A minibinder against a ComF family protein from Salicibibacter

The surface covered on this ComF family protein from Salicibibacter is mostly helical, with a strand and a loop alongside, and mixes nonpolar side chains with charged ones. The binder is a helical miniprotein of 89 residues. All structures and binding changes described here are computed, not measured.

Target sequence: MLARNVSLFSYDDHLQALISTYKYRGDVALAHVFTDTLKRTYRKNFKGAIPVPIPLSEERLLERGFNQAAVLAEQLPVAYNACLVRTVNEDKQSKQSRRGRLRGYVRPFSFQGDAACVADKHMLLIDDIYTTGSTLRKAAVPLLEQGAKQVSALTVARG

Starting binder sequence: DEVELPDDEELDDAFKRVAKYMDDKQKKIAKKLQKMAKNIKKSEYKKFKKKLKKLLKKYIKKLDDETDLFFYFFIFFLLQYIIYREENQ

Computed backbone of the complex, before any changes:
Amino acid sequence: MLARNVSLFSYDDHLQALISTYKYRGDVALAHVFTDTLKRTYRKNFKGAIPVPIPLSEERLLERGFNQAAVLAEQLPVAYNACLVRTVNEDKQSKQSRRGRLRGYVRPFSFQGDAACVADKHMLLIDDIYTTGSTLRKAAVPLLEQGAKQVSALTVARG
Amino acid sequence: DEVELPDDEELDDAFKRVAKYMDDKQKKIAKKLQKMAKNIKKSEYKKFKKKLKKLLKKYIKKLDDETDLFFYFFIFFLLQYIIYREENQ
């Protein structure tokens, strides 16, 4: 279960949609503009937590060349752990099938890396936008399964 | 517990951090708007917010490259700063 979510600011649906349209370019600008606010919010609310950026799928990462949530996480005063990946289906046909679609919906994220880095730790998910929290809660699942003490989230904007 | 929006020092630091990605015209405008935001009086909030919103609407239609995005989000940052101060006075 997600312990808490802290968002830096809220804005209307119009700005939210515009930021979604300019994804990478928007996230880089947000990261640079809000660097000090991100650092202060982390120190005030999440000191000692290990940042974990929400991953892109391999397909999207190849298209964009980088993970925008990682750009935000880079602004924080501690190193992040890229220990989450999107769950991979066996092939494209599996992703298009009813069974493949249901698996991706229920379990979109998997843990990757050293479980000792997660066990009994406070993990802090990083993403640009909090809407309903569904993505963040699903990302928390594999971290909790690896023994995380708690999972929280820090996002830039809340709609 | 809650996020505090920027003080004057954070406005200066944000400008320094992003100015290198702006062109000379954008830098001059951003610096002028930053200075106005820092010295704003209570009677000026409504007019200044309207000016910032107008600029945001103008530049969202003209986003061609990365310099425009950095300029756009700095103006957005100033708008959030003004909204916060208006709400907490």
């Amino acid at each position: 279960m997600l312990a808490r979510n802290v968002s830096l600011f809220s804005y209307d649906d119009h700005l939210q949609a515009l930021i979604s349209t300019y994804k990478y370019r928007g996230d880089v600008a947000l990261a640079h503009v809000f660097t000090d606010t991100l650092k202060r919010t982390y120190r005030k609310n999440f000191k000692g937590a290990i940042p974990v950026p929400i991953p892109l799928s391999e397909e999207r990462l190849l298209e964009r060349g980088f993970n925008q949530a990682a750009v935000l996480a880079e602004q924080l005063p501690v190193a992040y752990n890229a220990c989450l990946v999107r769950t991979v289906n066996e092939d494209k046909q599996s992703k298009q099938s009813r069974r493949g679609r249901l698996r991706g919906y229920v379990r979109p994220f998997s843990f990757q890396g050293d479980a000792a880095c997660v066990a009994d730790k406070h993990m802090l998910l990083i993403d640009d936008i909090y809407t309903t929290g569904s993505t963040l809660r699903k990302a928390a699942v594999p971290l909790l399964e690896q023994g995380a003490k708690q999972v929280s989230a820090l996002t830039v904007a809340r709609g | 517990d809650e996020v505090e929006l920027p003080d004057d020092e954070e406005l200066d630091d944000a400008f320094k951090r992003v100015a290198k990605y702006m062109d000379d015209k954008q830098k001059k405008i951003a610096k002028k708007l930053q200075k106005m935001a820092k010295n704003i009086k209570k009677s000026e909030y409504k007019k200044f917010k309207k000016k910032l919103k107008k600029l945001l609407k103008k530049y969202i239609k003209k986003l061609d490259d990365e310099t425009d995005l950095f300029f756009y989000f700095f103006i957005f940052f100033l708008l959030q700063y003004i909204i916060y101060r208006e709400e907490n006075q």

Each design is made from the best binder so far, called the parent sequence, and is compared with it.

The first design pairs F73L with F77W, and its affinity is estimated to be lower than that of the starting sequence. In the parent's fourth helix, Phe73 rests on target Gly26, Ala29 and Leu30, and Phe77 on target Val33 and Phe34. The variant cannot be placed reliably. Shrinking one side chain while enlarging the other may spoil the fit, though neither replacement can be blamed alone. Both are dropped.

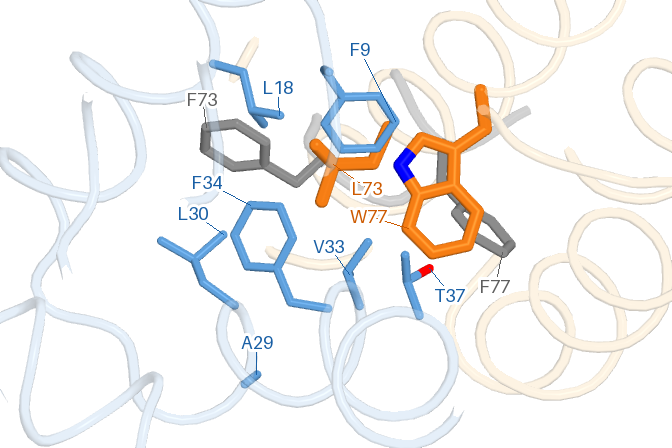
F73L and F77W near target Ala29, Leu30, Val33 and Phe34, with old side chains gray, new ones orange and target residues blue. These views use one predicted model apiece and draw its polar contacts as dashes; the text counts only contacts that most of the models share.

Predicted binding after R17F and F74W is weaker. Binder Arg17, in the first helix, hydrogen-bonds to target Thr35 and the His32 backbone and forms a salt bridge with Asp36, whereas binder Phe74 only grazes target Val33. Phenylalanine cannot supply those polar bonds, which may help explain why no dependable binding arrangement emerges. The parent stands.

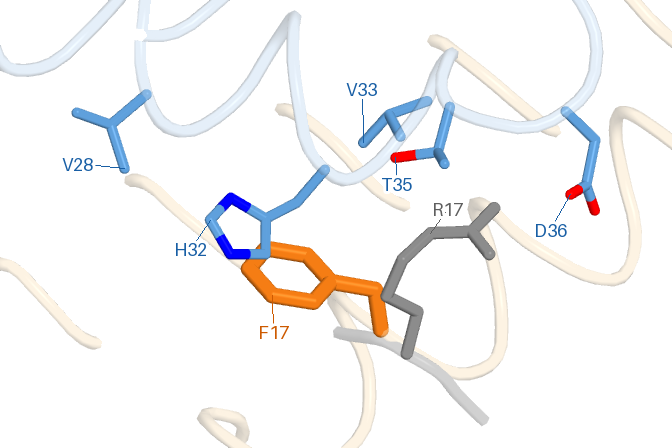
R17F laid onto the earlier design's pose, beside target His32, Thr35 and Asp36.

In the model, D64P renders the binder stickier toward the target. This loop aspartate has no lasting partner, and proline only brushes target Tyr22. Elsewhere two packing contacts go, but binder Asp1 reaches target Tyr130 and Arg158, and binder Glu2 pairs its backbone with target Asn5. Proline may act indirectly by stiffening the loop. D64P is carried forward.

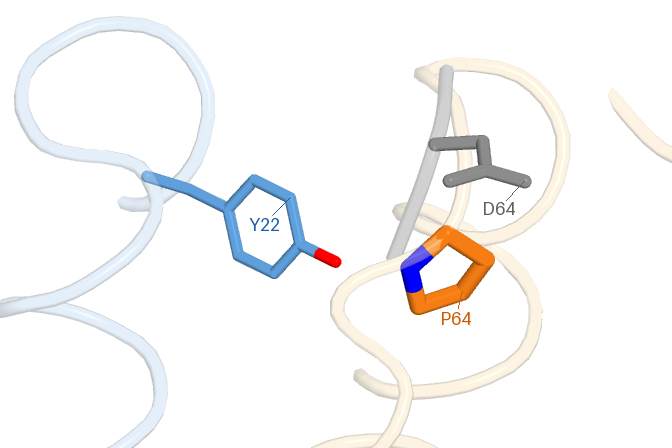
D64P beside target Tyr22, with the old binder laid onto the new pose.

Combining E9D and K57Y yields a binder expected to grip the target less firmly than the parent sequence. Binder position 9 stays out of steady contact, and position 57 skims target His14 with either side chain. Binder Asp1 loses target Tyr130 and Arg158, and binder Asp7 its salt bridge to target Arg40, but the local contacts do not explain why. Neither replacement is kept.

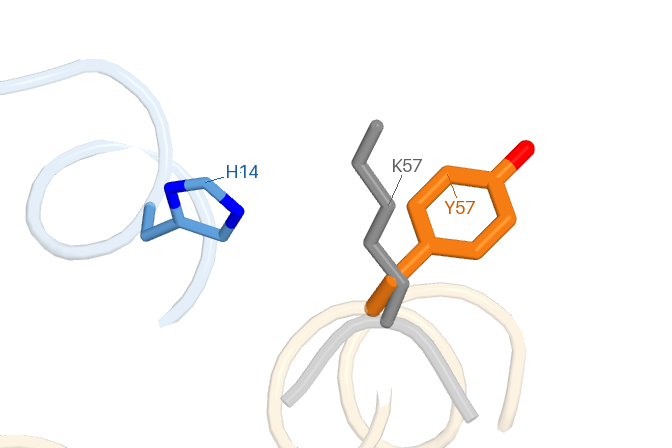
K57Y beside target His14.

The variant with E4F and F73Y has a lower estimated affinity than its parent and is set aside. In the binder's amino-terminal tail, Phe4 retains the backbone bond to target Ser7 but gives up glutamate's salt bridge to target Lys44. Binder Tyr73 leaves target Ile19, Gly26, Ala29 and Leu30 for Phe9 and Phe34, perhaps because its hydroxyl suits the original nonpolar site poorly. Either change could be responsible.

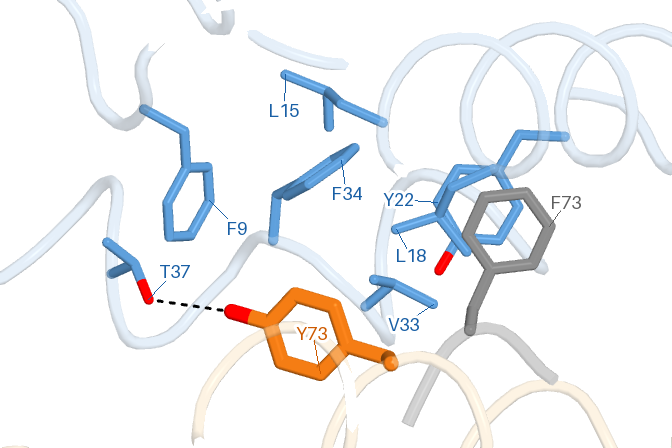
F73Y among target Phe9, Leu18, Val33 and Phe34.

Binding after F70H is computed to be weaker. Phe70, in the binder's fourth helix, lies against target Ala29 and His32, while the smaller, more polar histidine makes only glancing contact with His32 and Val33. The binder shifts, and its Asp7 parts from target Arg40. In this setting histidine seems to surrender packing without gaining a bond of its own, and the parent is retained.

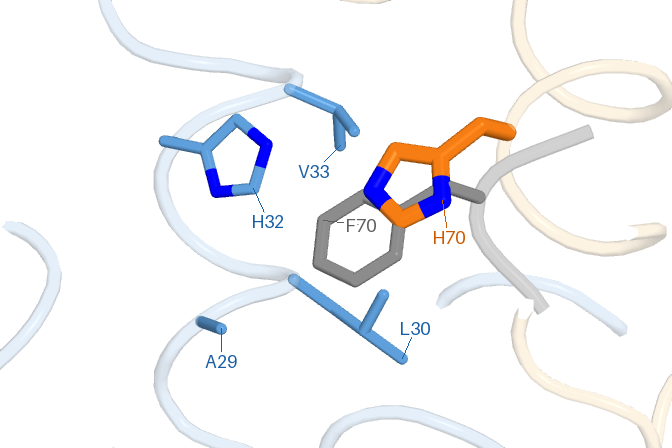
F70H near target Ala29, His32 and Val33.

L69Y is predicted to make the binder less sticky. Both side chains at this fourth-helix position touch target Tyr22, Arg25 and Ala29, so the immediate contacts offer no explanation. The larger ring may disturb its neighbours, since binder Ile60 loses contact with target Leu18. Leucine stays.

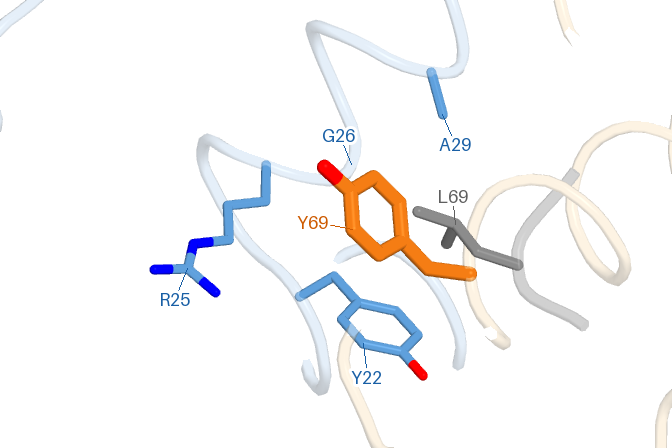
L69Y against target Tyr22, Arg25 and Ala29.

Together, E4V and F70H yield a binder modelled to grip the target more firmly. Binder Val4 keeps the backbone bond to target Ser7, although glutamate's contacts with target Val6, Thr41 and Lys44 disappear. Binder His70 now sits against target Ala29 and His32 and hydrogen-bonds to the latter. Since F70H alone fares worse, its value appears to depend on context, with the altered tail perhaps letting the histidine settle. Both replacements enter the parent sequence.

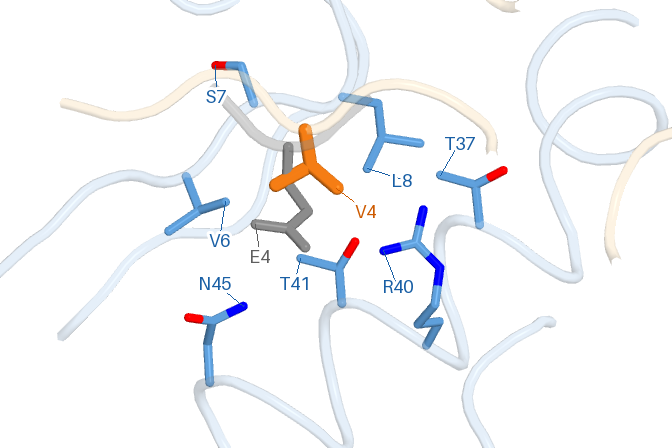
E4V near target Val6, Ser7 and Thr41.

With E2D and E10A, estimated affinity falls below that of the new parent. Binder Asp2 preserves glutamate's contacts, including the salt bridge to target Arg4. In the first helix, Ala10 touches target Arg40 but cannot reproduce glutamate's salt bridge to it or the hydrogen bond to target Thr37, and the binder moves. That loss is a plausible cause, though it is not isolated. The pair is discarded.

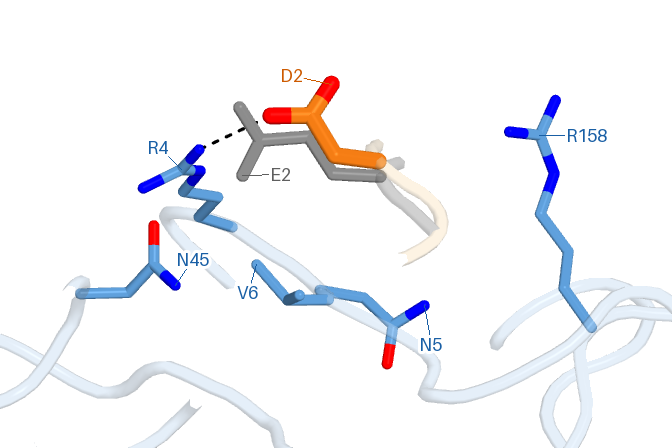
E2D beside target Arg4, Asn5 and Val6.

Predicted binding after F73R is far weaker. Binder Phe73 nestles among target Leu15, Ile19, Gly26, Ala29 and Leu30, and with arginine there the model finds no convincing placement. Burying a charge among nonpolar groups is costly, which probably accounts for the large loss. Phenylalanine remains.

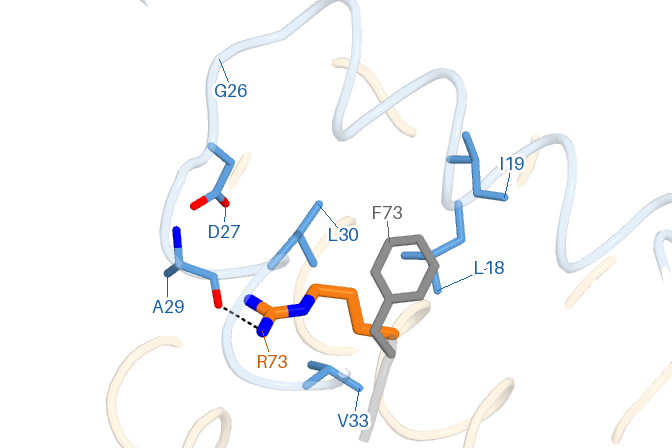
F73R among target Ile19, Gly26, Ala29 and Leu30.

A14I leaves the modelled binder less sticky and is not adopted. Ala14, in the first helix, scarcely reaches target Val33, whereas isoleucine presses on target Asp36. The binder shifts, and the backbone of its Leu5 loses a hydrogen bond to target Arg40. A branched side chain may be too bulky where these helices meet.

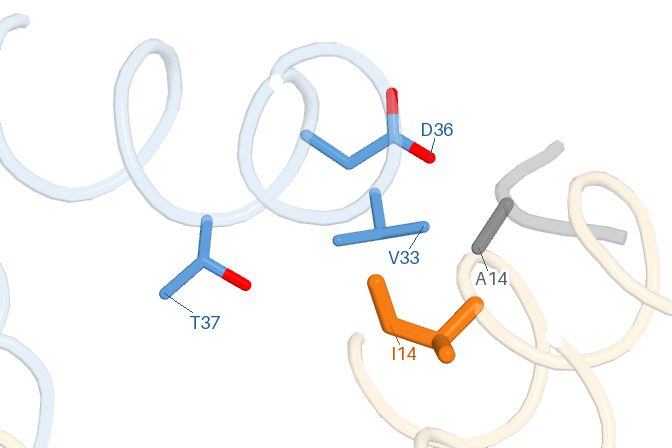
A14I near target Val33, Asp36 and Thr37.

E10Y with D13Y yields a binder expected to hold the target much less firmly. The pair removes a like-charge encounter between binder Asp13 and target Asp36, but also the carboxylate through which binder Glu10 engages target Thr37 and Arg40. No reliable complex is predicted, possibly because of that loss or the bulk of two new rings. The parent is unchanged.

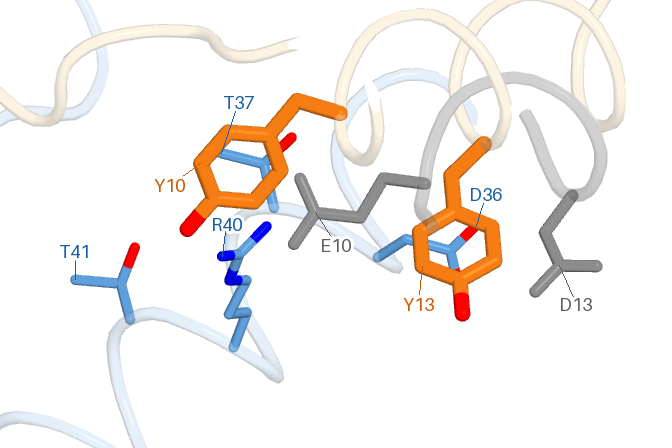
E10Y and D13Y facing target Asp36, Thr37 and Arg40.

The L56W variant's affinity is estimated to be far lower than the parent's. Leu56, in the binder's third helix, has no steady target contact, while tryptophan reaches target His14 and Leu18. The binder is displaced, however, and its Leu5 and Glu10 lose hydrogen bonds to target Arg40 and Thr37, respectively. The new packing apparently costs more elsewhere than it gains, and the replacement is dropped.

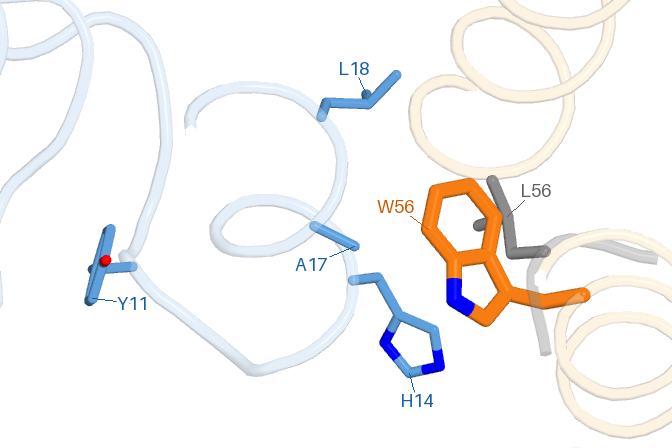
L56W beside target His14 and Leu18.

Computed binding after L56M is weaker. Methionine touches target His14, which leucine does not steadily do in the parent, but again the binder shifts and the bond from its Leu5 to target Arg40 disappears. A flexible chain may be easier to accommodate than tryptophan, consistent with the smaller penalty. Leucine is kept.

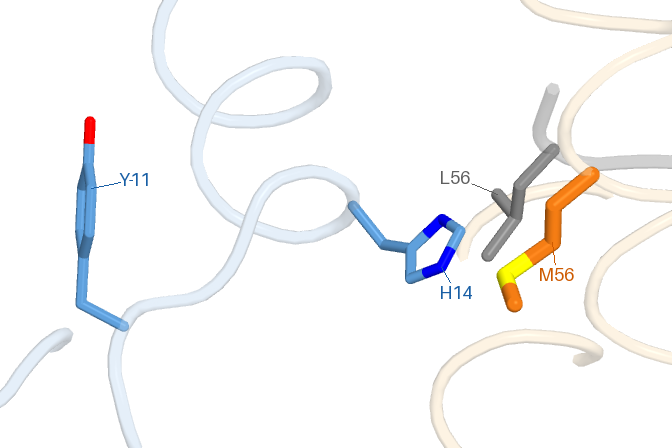
L56M near target Tyr11 and His14.

V3I makes the binder stickier in the prediction. Val3 in the tail lies on target Phe9, and isoleucine keeps that contact while extending to target Arg158. Binder Glu10 also gains packing against target Arg40. The extra carbon seems to enlarge the contact surface without disrupting it, and V3I joins the parent sequence.

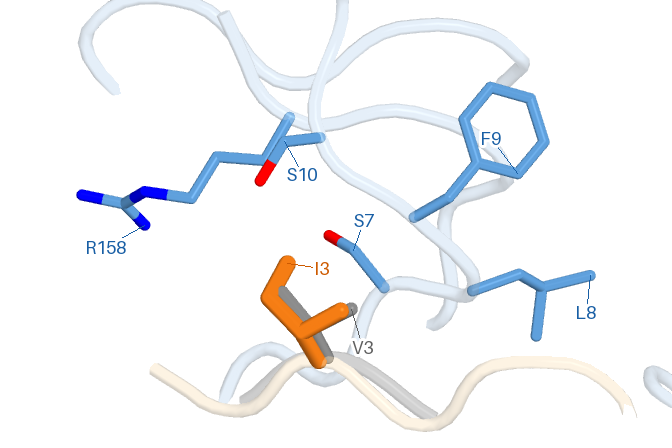
V3I beside target Phe9 and Arg158.

E10D and D13N together give a binder predicted to grip more firmly, and both are carried forward. The shorter Asp10 no longer touches target Asp36 but retains the hydrogen bond to Thr37 and the salt bridge to Arg40. Binder Asn13 still rests on target Asp36, now without a like charge. Relieving repulsion while preserving attraction is a reasonable reading, although the two contributions cannot be separated.

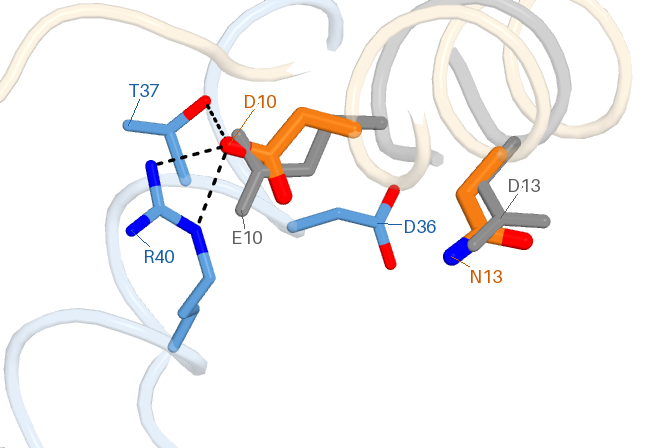
E10D and D13N facing target Asp36, Thr37 and Arg40.

The I60K variant's estimated affinity is lower than that of the parent sequence. Ile60, in the binder's third helix, covers target His14, Ala17 and Leu18, and its backbone hydrogen-bonds to target Tyr22. Lysine retains only the His14 contact, suggesting that a flexible, charged chain covers this largely nonpolar patch poorly. Isoleucine stays.

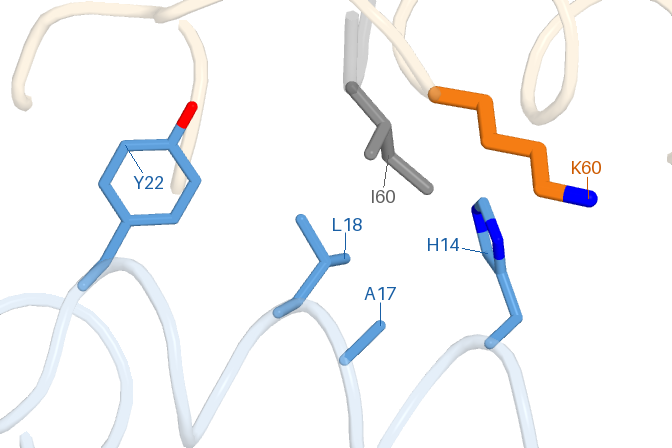
I60K near target His14, Ala17, Leu18 and Tyr22.

The best design overall carries V3I, E4V, E10D, D13N, D64P and F70H. Its predicted binding is far stronger than that of the starting sequence, and its interface is modelled with confidence.

Final binder sequence: DEIVLPDDEDLDNAFKRVAKYMDDKQKKIAKKLQKMAKNIKKSEYKKFKKKLKKLLKKYIKKLPDETDLHFYFFIFFLLQYIIYREENQ

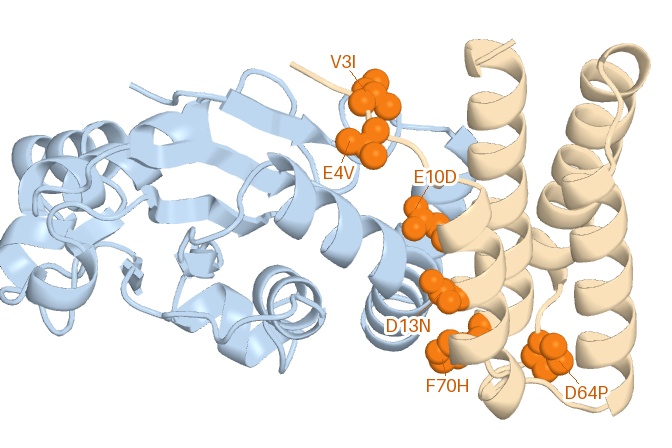
The final complex, with the target pale blue, the binder pale orange and side chains that differ from the start as orange spheres.

For this target, the predictions favor a nonpolar centre. Binder Phe73, Phe76 and Phe77 cover the surface around target Leu15, Leu18, Leu30, Val33 and Phe34, flanked by binder Ile60 and Leu69. They also favor a tail that pairs its backbone with target Asn5, Ser7 and Leu8 and carries isoleucine at position 3, along with proline at loop position 64. Histidine at binder position 70 is favored in company with Val4, when it hydrogen-bonds to target His32.

Along the binder's first helix, the predictions favor matched charges: an acid at position 10 for target Thr37 and Arg40, with neutral Asn13 and positive Arg17 facing target Asp36. They disfavor positive charge at binder positions 60 and 73, and larger or longer side chains at 14, 56 and 69, where each replacement tried comes with contacts lost elsewhere.